Designing a minibinder against pyridoxamine 5'-phosphate oxidase

The target is pyridoxamine 5'-phosphate oxidase, or possibly one domain of it, with this sequence: MKRTGPWSASETAAYLRETTVPVRLACRTPDDHPWMLSLWYEWTENGDGTPELRCATGADADVIRYLRGDPEVAFEVSENDPPYRGVRGRGTATIEPDDSKTLLRSLLERYLGGTDNELGKKLLSADREEVRIRVTPERLHTWDFTERMRDVGERDETATSEKD

The starting design is a minibinder of 66 residues: MIRFTEKELVQVHTRFLKESPDDPTEEGYARWLIRRFGLSPAEAADIMQRHQATVDRLFNMFDGDR

Computed backbone of the complex, before any changes:
Amino acid sequence: MKRTGPWSASETAAYLRETTVPVRLACRTPDDHPWMLSLWYEWTENGDGTPELRCATGADADVIRYLRGDPEVAFEVSENDPPYRGVRGRGTATIEPDDSKTLLRSLLERYLGGTDNELGKKLLSADREEVRIRVTPERLHTWDFTERMRDVGERDETATSEKD
Amino acid sequence: MIRFTEKELVQVHTRFLKESPDDPTEEGYARWLIRRFGLSPAEAADIMQRHQATVDRLFNMFDGDR
């Protein structure tokens, strides 16, 4: 996997574990058009230490049909507020069962703090089959404008107190 | 005025259901919000609308990839 941008692997993982901003996932439709959606995600390492982006969704969701036809994806997790920070990348998606909905339960805990809520009841229904989207990253790029935004704030304060 | 995050909106409604198992209606939720947080009826209605919008949006995230 290729990495660019200011963050180390551990800093990237820390950001992805801490933020609850949904991942934006880009894929291609069967008629070869770009498509994009937002998903809850977990960032984990598999048994060989390779990082993975894991999402859960309904087995009948259109994105699953799309990814089975073309597993290439791009993705981004980023903040829309200063200081702007984020991770974008591309990789390959694998679709697999979410046995006993364990990933879905983990996502409900991560994003909502529990499974015993109105959304959890709907998604954990026995009538709904859940699958995992497992993305193996091939390239990652990070950005972090914390220092740049700090410098802008310092210049603004200086400009306010100085005459030009 | 009480500002709830999306997570808090879901959690507050879940707490209402646990505390009011015999009155899980919208009217019950409004009364519970007013009593629990000292809200005006308008503030309670705003929280209720935001909660429903949040649940709908989050559910569509799992089903809305069209």

The site on the target combines nonpolar residues, including Leu39, Trp40, Leu112, Leu119 and Leu123, with charged ones such as Glu118, Lys122 and Arg128. The binder meets it with its first and third helices. Structures and effects on binding alike are computational judgments of a modelled interface, not measurements. Each trial mutates the reference, meaning the best binder design so far, and is compared with it.

What does Met61His do in the binder's third helix?

Prediction: The variant is expected to bind worse. Met61 rests against the target's Ser38, Leu39 and Trp40, whereas the histidine variant cannot be placed reliably. A rigid, polar ring may follow this surface less well than flexible methionine.

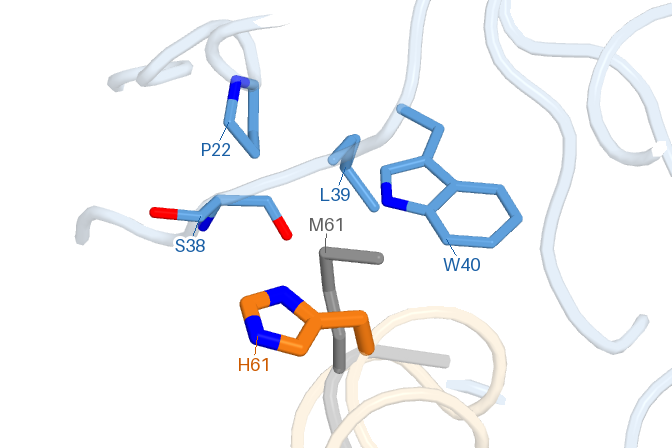
Met61His beside target Ser38, Leu39 and Trp40, with the old side chain gray, the new one orange and target residues blue. Throughout, dashed lines are the polar contacts of just the one model drawn; the text goes by what most predictions agree on, which may be fewer bonds.

How does Asp65Phe fare in the binder's tail?

Prediction: Affinity is expected to stay about the same. Asp65 only grazes the target's Trp35, Leu37, Ala61 and Asp62, and phenylalanine finds no lasting partner. Binder Val55 and Phe59 lose their respective contacts with target Glu118 and Leu123, at no evident cost. The reference stays, as it does after any tie.

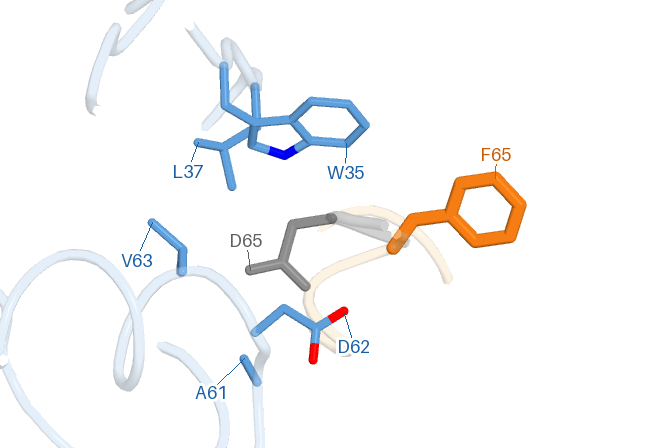
Asp65Phe with target Trp35, Leu37, Ala61 and Asp62.

What about Val10Tyr + Phe62Leu, in the first and third helices?

Prediction: The pair is expected to reduce affinity, and its pose is uncertain. In the reference, Val10 touches target Leu112 and Asn117, while Phe62 nestles among target Trp40, Ala56, Leu104 and Leu123. Tyrosine may crowd its neighbours, or leucine may leave a gap.

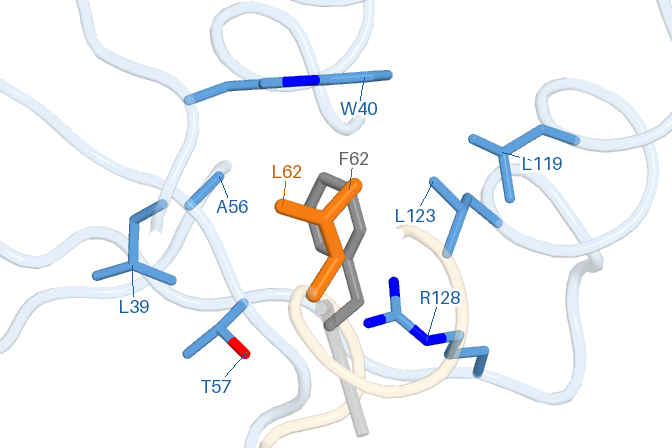
Phe62Leu with target Trp40, Ala56, Thr57 and Leu123.

Does Asp65Val make a difference in the tail?

Prediction: It is predicted to be harmless, with no gain. Valine merely brushes the target's Ala61 and Asp62, much as aspartate does, suggesting that this position contributes little.

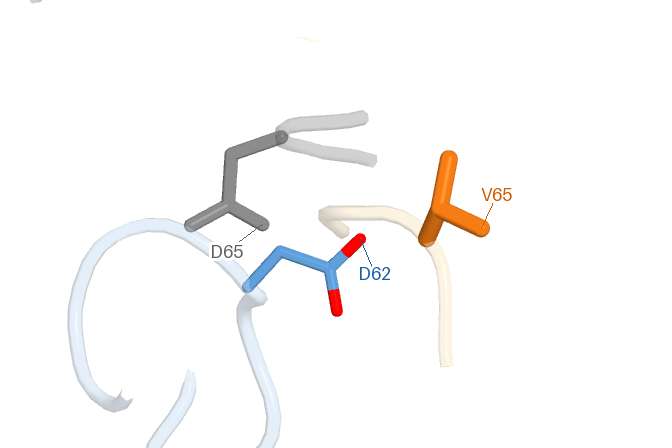
Asp65Val near target Asp62, with the old binder laid onto the new pose.

What follows from Thr14Phe + Asp65Tyr, in the first helix and the tail?

Prediction: This design is predicted to bind worse, and no dependable pose emerges. Thr14 lies at the edge of target Asp116 and Asn117. Since position 65 tolerates phenylalanine, suspicion falls on the ring beside that polar loop, though neither mutation is tested alone.

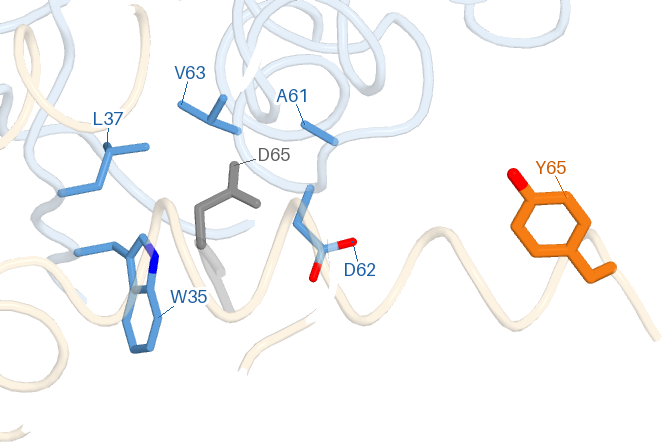
Asp65Tyr laid onto the earlier pose, near target Trp35, Leu37 and Asp62.

What does an added hydroxyl, Phe59Tyr, do in the third helix?

Prediction: Modelled binding is essentially unchanged. Either ring lies against the target's Leu119, Lys122 and Leu123, so the hydroxyl seems to fit. The salt bridge from binder Asp63 to target Arg128 disappears without a clear penalty.

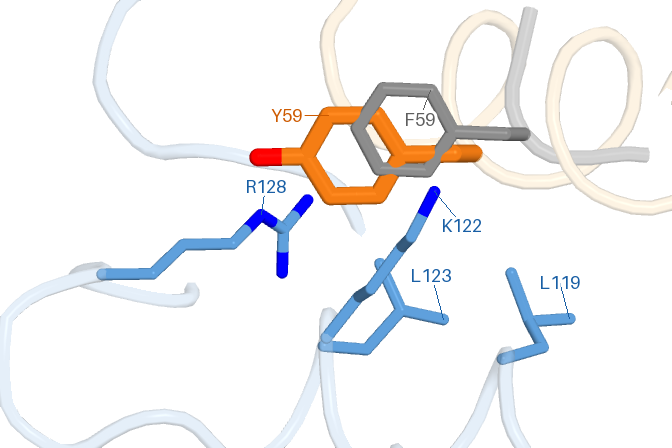
Phe59Tyr with target Leu119, Lys122, Leu123 and Arg128.

How does the binder take Thr14Asp + Glu43Asp, in the first and third helices?

Prediction: Together they are predicted to be harmless. Asp14 sits more firmly against target Asn117 than threonine does, but brings no evident benefit. Position 43 has no steady contact with either side chain.

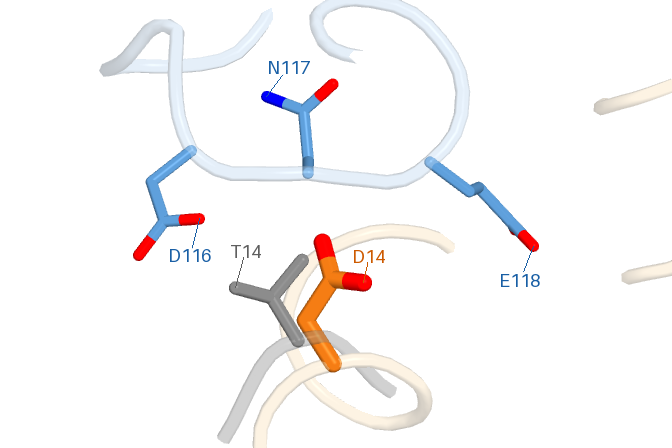
Thr14Asp with target Asp116, Asn117 and Glu118.

What happens with His13Tyr in the first helix?

Prediction: The mutation is expected to enhance affinity. Histidine hardly reaches the target's Glu118, whereas tyrosine packs against it, probably because the longer side chain spans the gap. This design becomes the reference.

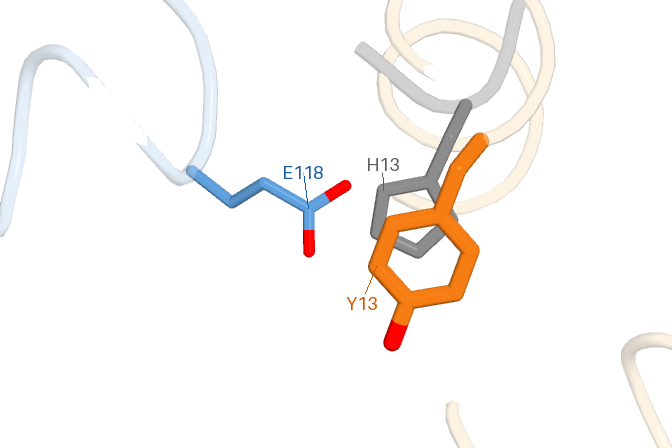
His13Tyr with target Glu118.

What comes of putting a charge in the third helix with Phe59Lys?

Prediction: It is predicted to be very harmful. The reference ring leans on target Leu119 and Lys122, and the lysine variant has no trustworthy pose. Given that tyrosine is tolerated, the likely problems are the lost aromatic surface and repulsion from target Lys122.

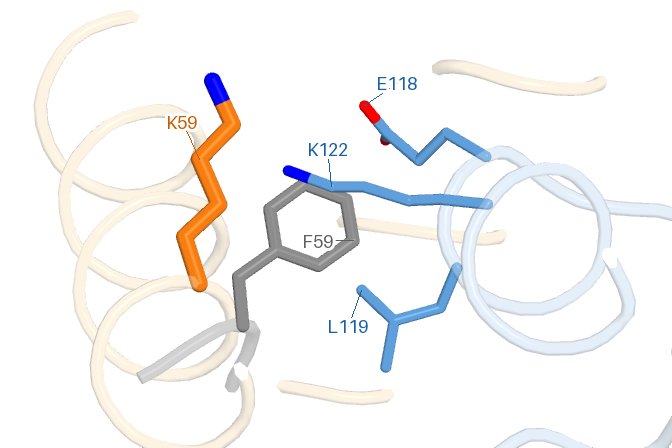
Phe59Lys laid onto the earlier pose, with target Glu118, Leu119 and Lys122.

Where does Gln11Thr + Phe62Thr, changing both contact helices, leave the design?

Prediction: Affinity is expected to fall sharply, and the model cannot settle the complex. Gln11 normally hydrogen bonds to the backbone of target Leu112, and Phe62 fills the pocket by target Trp40 and Leu123. Threonine may be too short for either job.

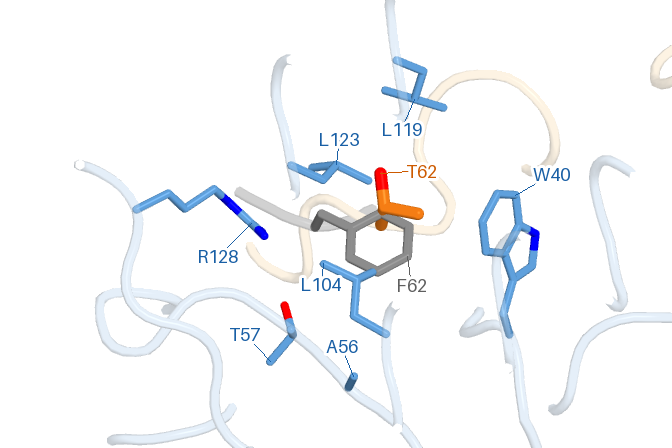
Phe62Thr with target Trp40, Ala56, Leu104 and Leu123.

How much does one extra carbon, Val55Leu, matter in the third helix?

Prediction: The variant is predicted to bind far worse. Val55 sits against target Glu118, and with leucine the binder's placement becomes unreliable. Space may be tight, but the contacts do not explain so large an effect.

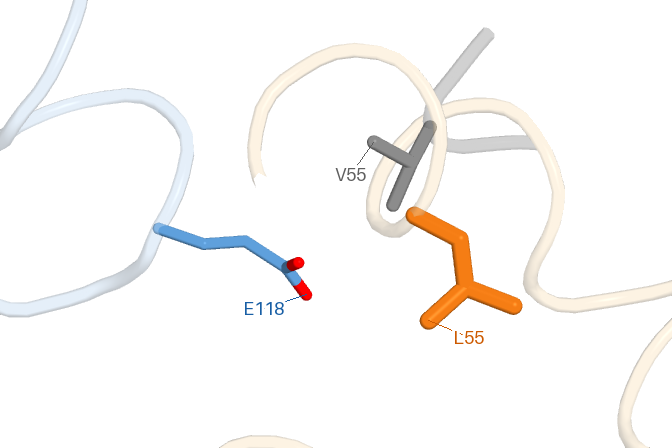
Val55Leu laid onto the earlier pose, beside target Glu118.

What should we expect from Lys7Tyr + Met61Val, in the first and third helices?

Prediction: The combination is expected to reduce affinity greatly, leaving no convincing pose. Lys7 lies along target Leu112, and Met61 covers target Ser38 through Trp40. Both are long and flexible, so either a bulky ring or a short branched replacement could fit poorly.

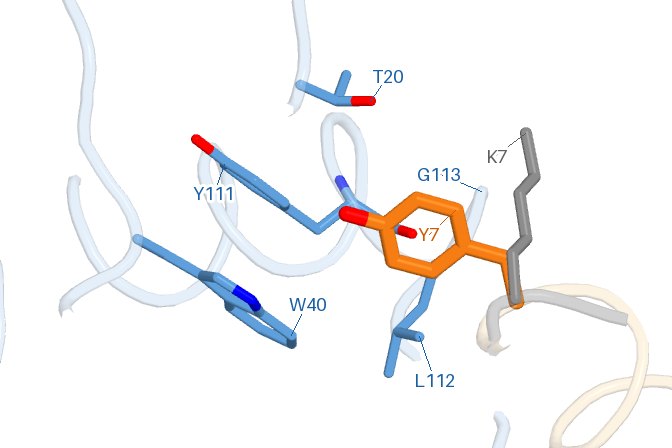
Lys7Tyr laid onto the earlier pose, with target Trp40, Tyr111 and Leu112.

And Lys7Arg + Arg50Lys, which exchanges basic residues between those helices?

Prediction: This pair is predicted to be helpful. Arg7 keeps the contact with target Leu112 and adds a hydrogen bond to the backbone of target Arg110, while binder Arg66 gains a salt bridge to target Asp60. Position 50 has no steady partner before or after, so Arg7 is the likelier contributor, though unproven. Both mutations enter the reference.

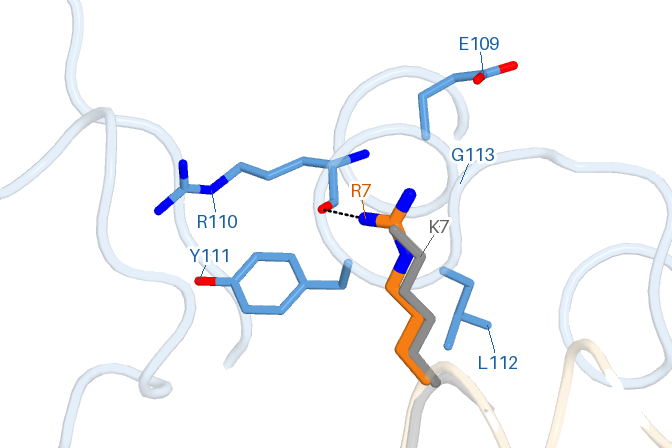
Lys7Arg with target Arg110, Tyr111 and Leu112.

What is the effect of Thr14Lys + Asp63Tyr, again one in each contact helix?

Prediction: Much weaker binding is expected, with no reliable structure. Thr14 now packs against target Asn117, and Asp63 pairs with target Arg128. Tyrosine cannot supply that negative charge, but the lysine may share the blame.

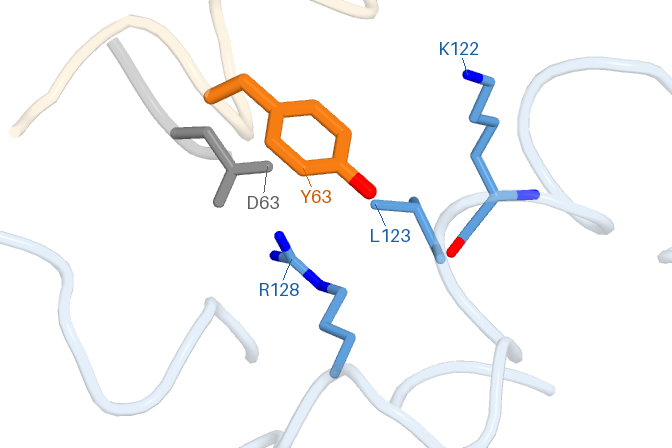
Asp63Tyr with target Lys122, Leu123 and Arg128.

What if Asp63Asn removes the charge while keeping the size?

Prediction: The design is predicted to bind worse. The salt bridge to target Arg128 becomes a hydrogen bond, and new packing of binder His51 and Phe59, on target Glu118 and Leu123 respectively, does not compensate. The charge seems useful, although Phe59Tyr loses the same bridge harmlessly, so that contact cannot be the whole explanation.

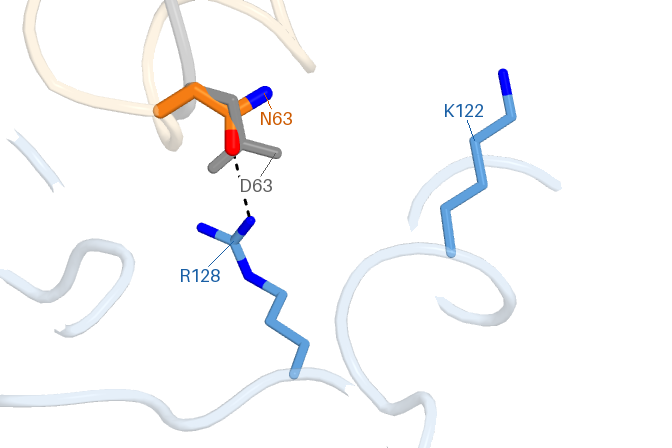
Asp63Asn with target Lys122 and Arg128.

How does Arg7Met + Asp63Trp, replacing two charges with nonpolar groups, turn out?

Prediction: It is expected to reduce affinity. The pose shifts, with Met7 leaving target Arg110 and Leu112 for Trp40 and Tyr111. Trp63 gives up the salt bridge, lodges among target Trp40, Thr57, Leu104 and Leu123, and hydrogen bonds to target Glu130. Binder Tyr13 and Thr14 lose their former partners, suggesting that the new contacts come at the first helix's expense.

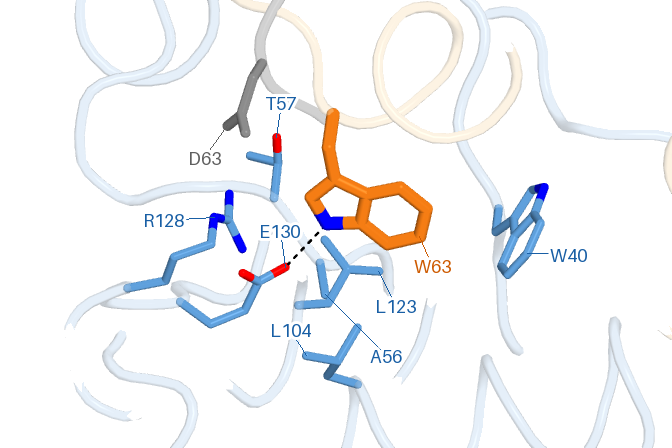
Asp63Trp with target Trp40, Leu123, Arg128 and Glu130.

What does Arg7Ala + His51Ala do by trimming the first and third helices?

Prediction: The pair is predicted to be very harmful, and the pose is unresolved. Alanine can make neither the hydrogen bond from Arg7 to target Arg110 nor the one from His51 to target Glu118. Either loss could matter.

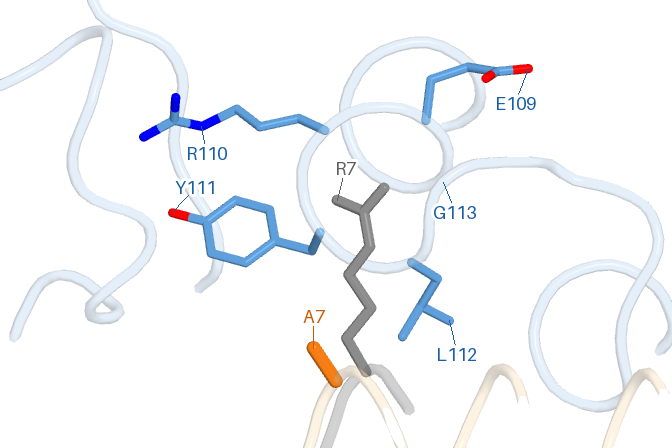
Arg7Ala laid onto the earlier pose, with target Arg110 and Leu112.

How does the third helix respond to Met61Tyr?

Prediction: Binding is expected to weaken. Tyrosine keeps methionine's partners, reaches target Pro22 and forms a backbone hydrogen bond with target Trp40. But the binder shifts, and despite a new salt bridge from its Asp56 to target Lys122, its Gln11, Thr14 and His51 lose their links to target Leu112, Asn117 and Glu118. Accommodating the ring seems to cost more than it returns.

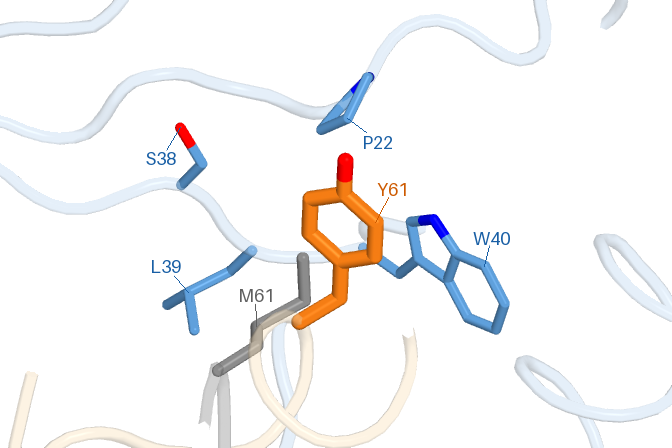
Met61Tyr with target Pro22, Ser38, Leu39 and Trp40.

What results from Arg15Glu + Phe62Gln, in the first and third helices?

Prediction: The variant is predicted to bind better. Like phenylalanine, Gln62 packs against target Trp40 and Leu123, but its amide also hydrogen bonds to the backbone of target Trp40 and Ala56. Binder Gly64 gains a backbone hydrogen bond to target Thr57. Glutamine may satisfy polar groups that leucine cannot bond to and threonine cannot reach. Position 15 has no steady contact either way, though its charge reversal could contribute. Both mutations are kept.

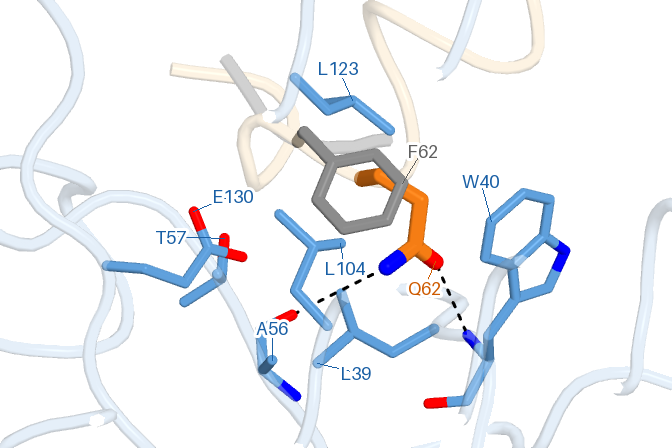
Phe62Gln with target Trp40, Ala56, Thr57 and Leu123.

The best design overall carries Lys7Arg + His13Tyr + Arg15Glu + Arg50Lys + Phe62Gln. It has a confidently modelled interface and is predicted to bind far better than the start: MIRFTERELVQVYTEFLKESPDDPTEEGYARWLIRRFGLSPAEAADIMQKHQATVDRLFNMQDGDR

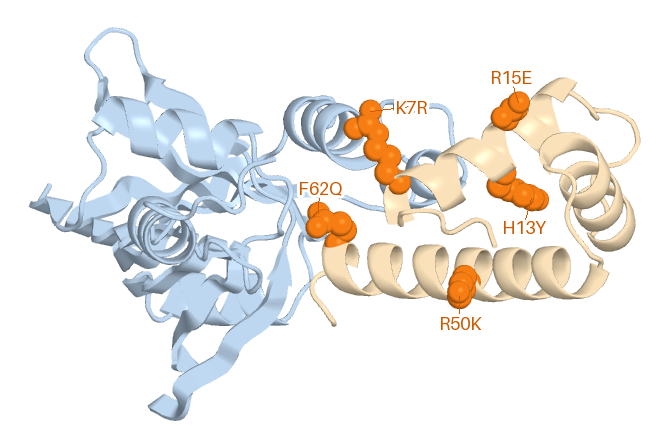
The final complex, with the target pale blue, the binder pale orange and side chains that differ from the start as orange spheres.

What, then, does this target want? In the binder's third helix, the predictions favor compact Val55 against target Glu118, nonpolar Leu58 against target Trp40 and Leu119, an aromatic ring at 59 and flexible methionine at 61. Around this packing they favor polar partners: His51 for target Glu118, Asp63 for target Arg128, and Gln62, tested only alongside Glu15, for the target backbone.

In the first helix, they favor Tyr13 against target Glu118, with long, basic Arg7, small Val10 and hydrogen-bonding Gln11 around target Leu112. The extra hydrogen bond from Arg7 is absent in the final model, so its value is uncertain. Position 65 appears tolerant. The predictions argue against lysine at 59, leucine at 55, histidine or tyrosine at 61 and removing the acid at 63, and against large side chains that win local contacts while displacing the rest of the binder.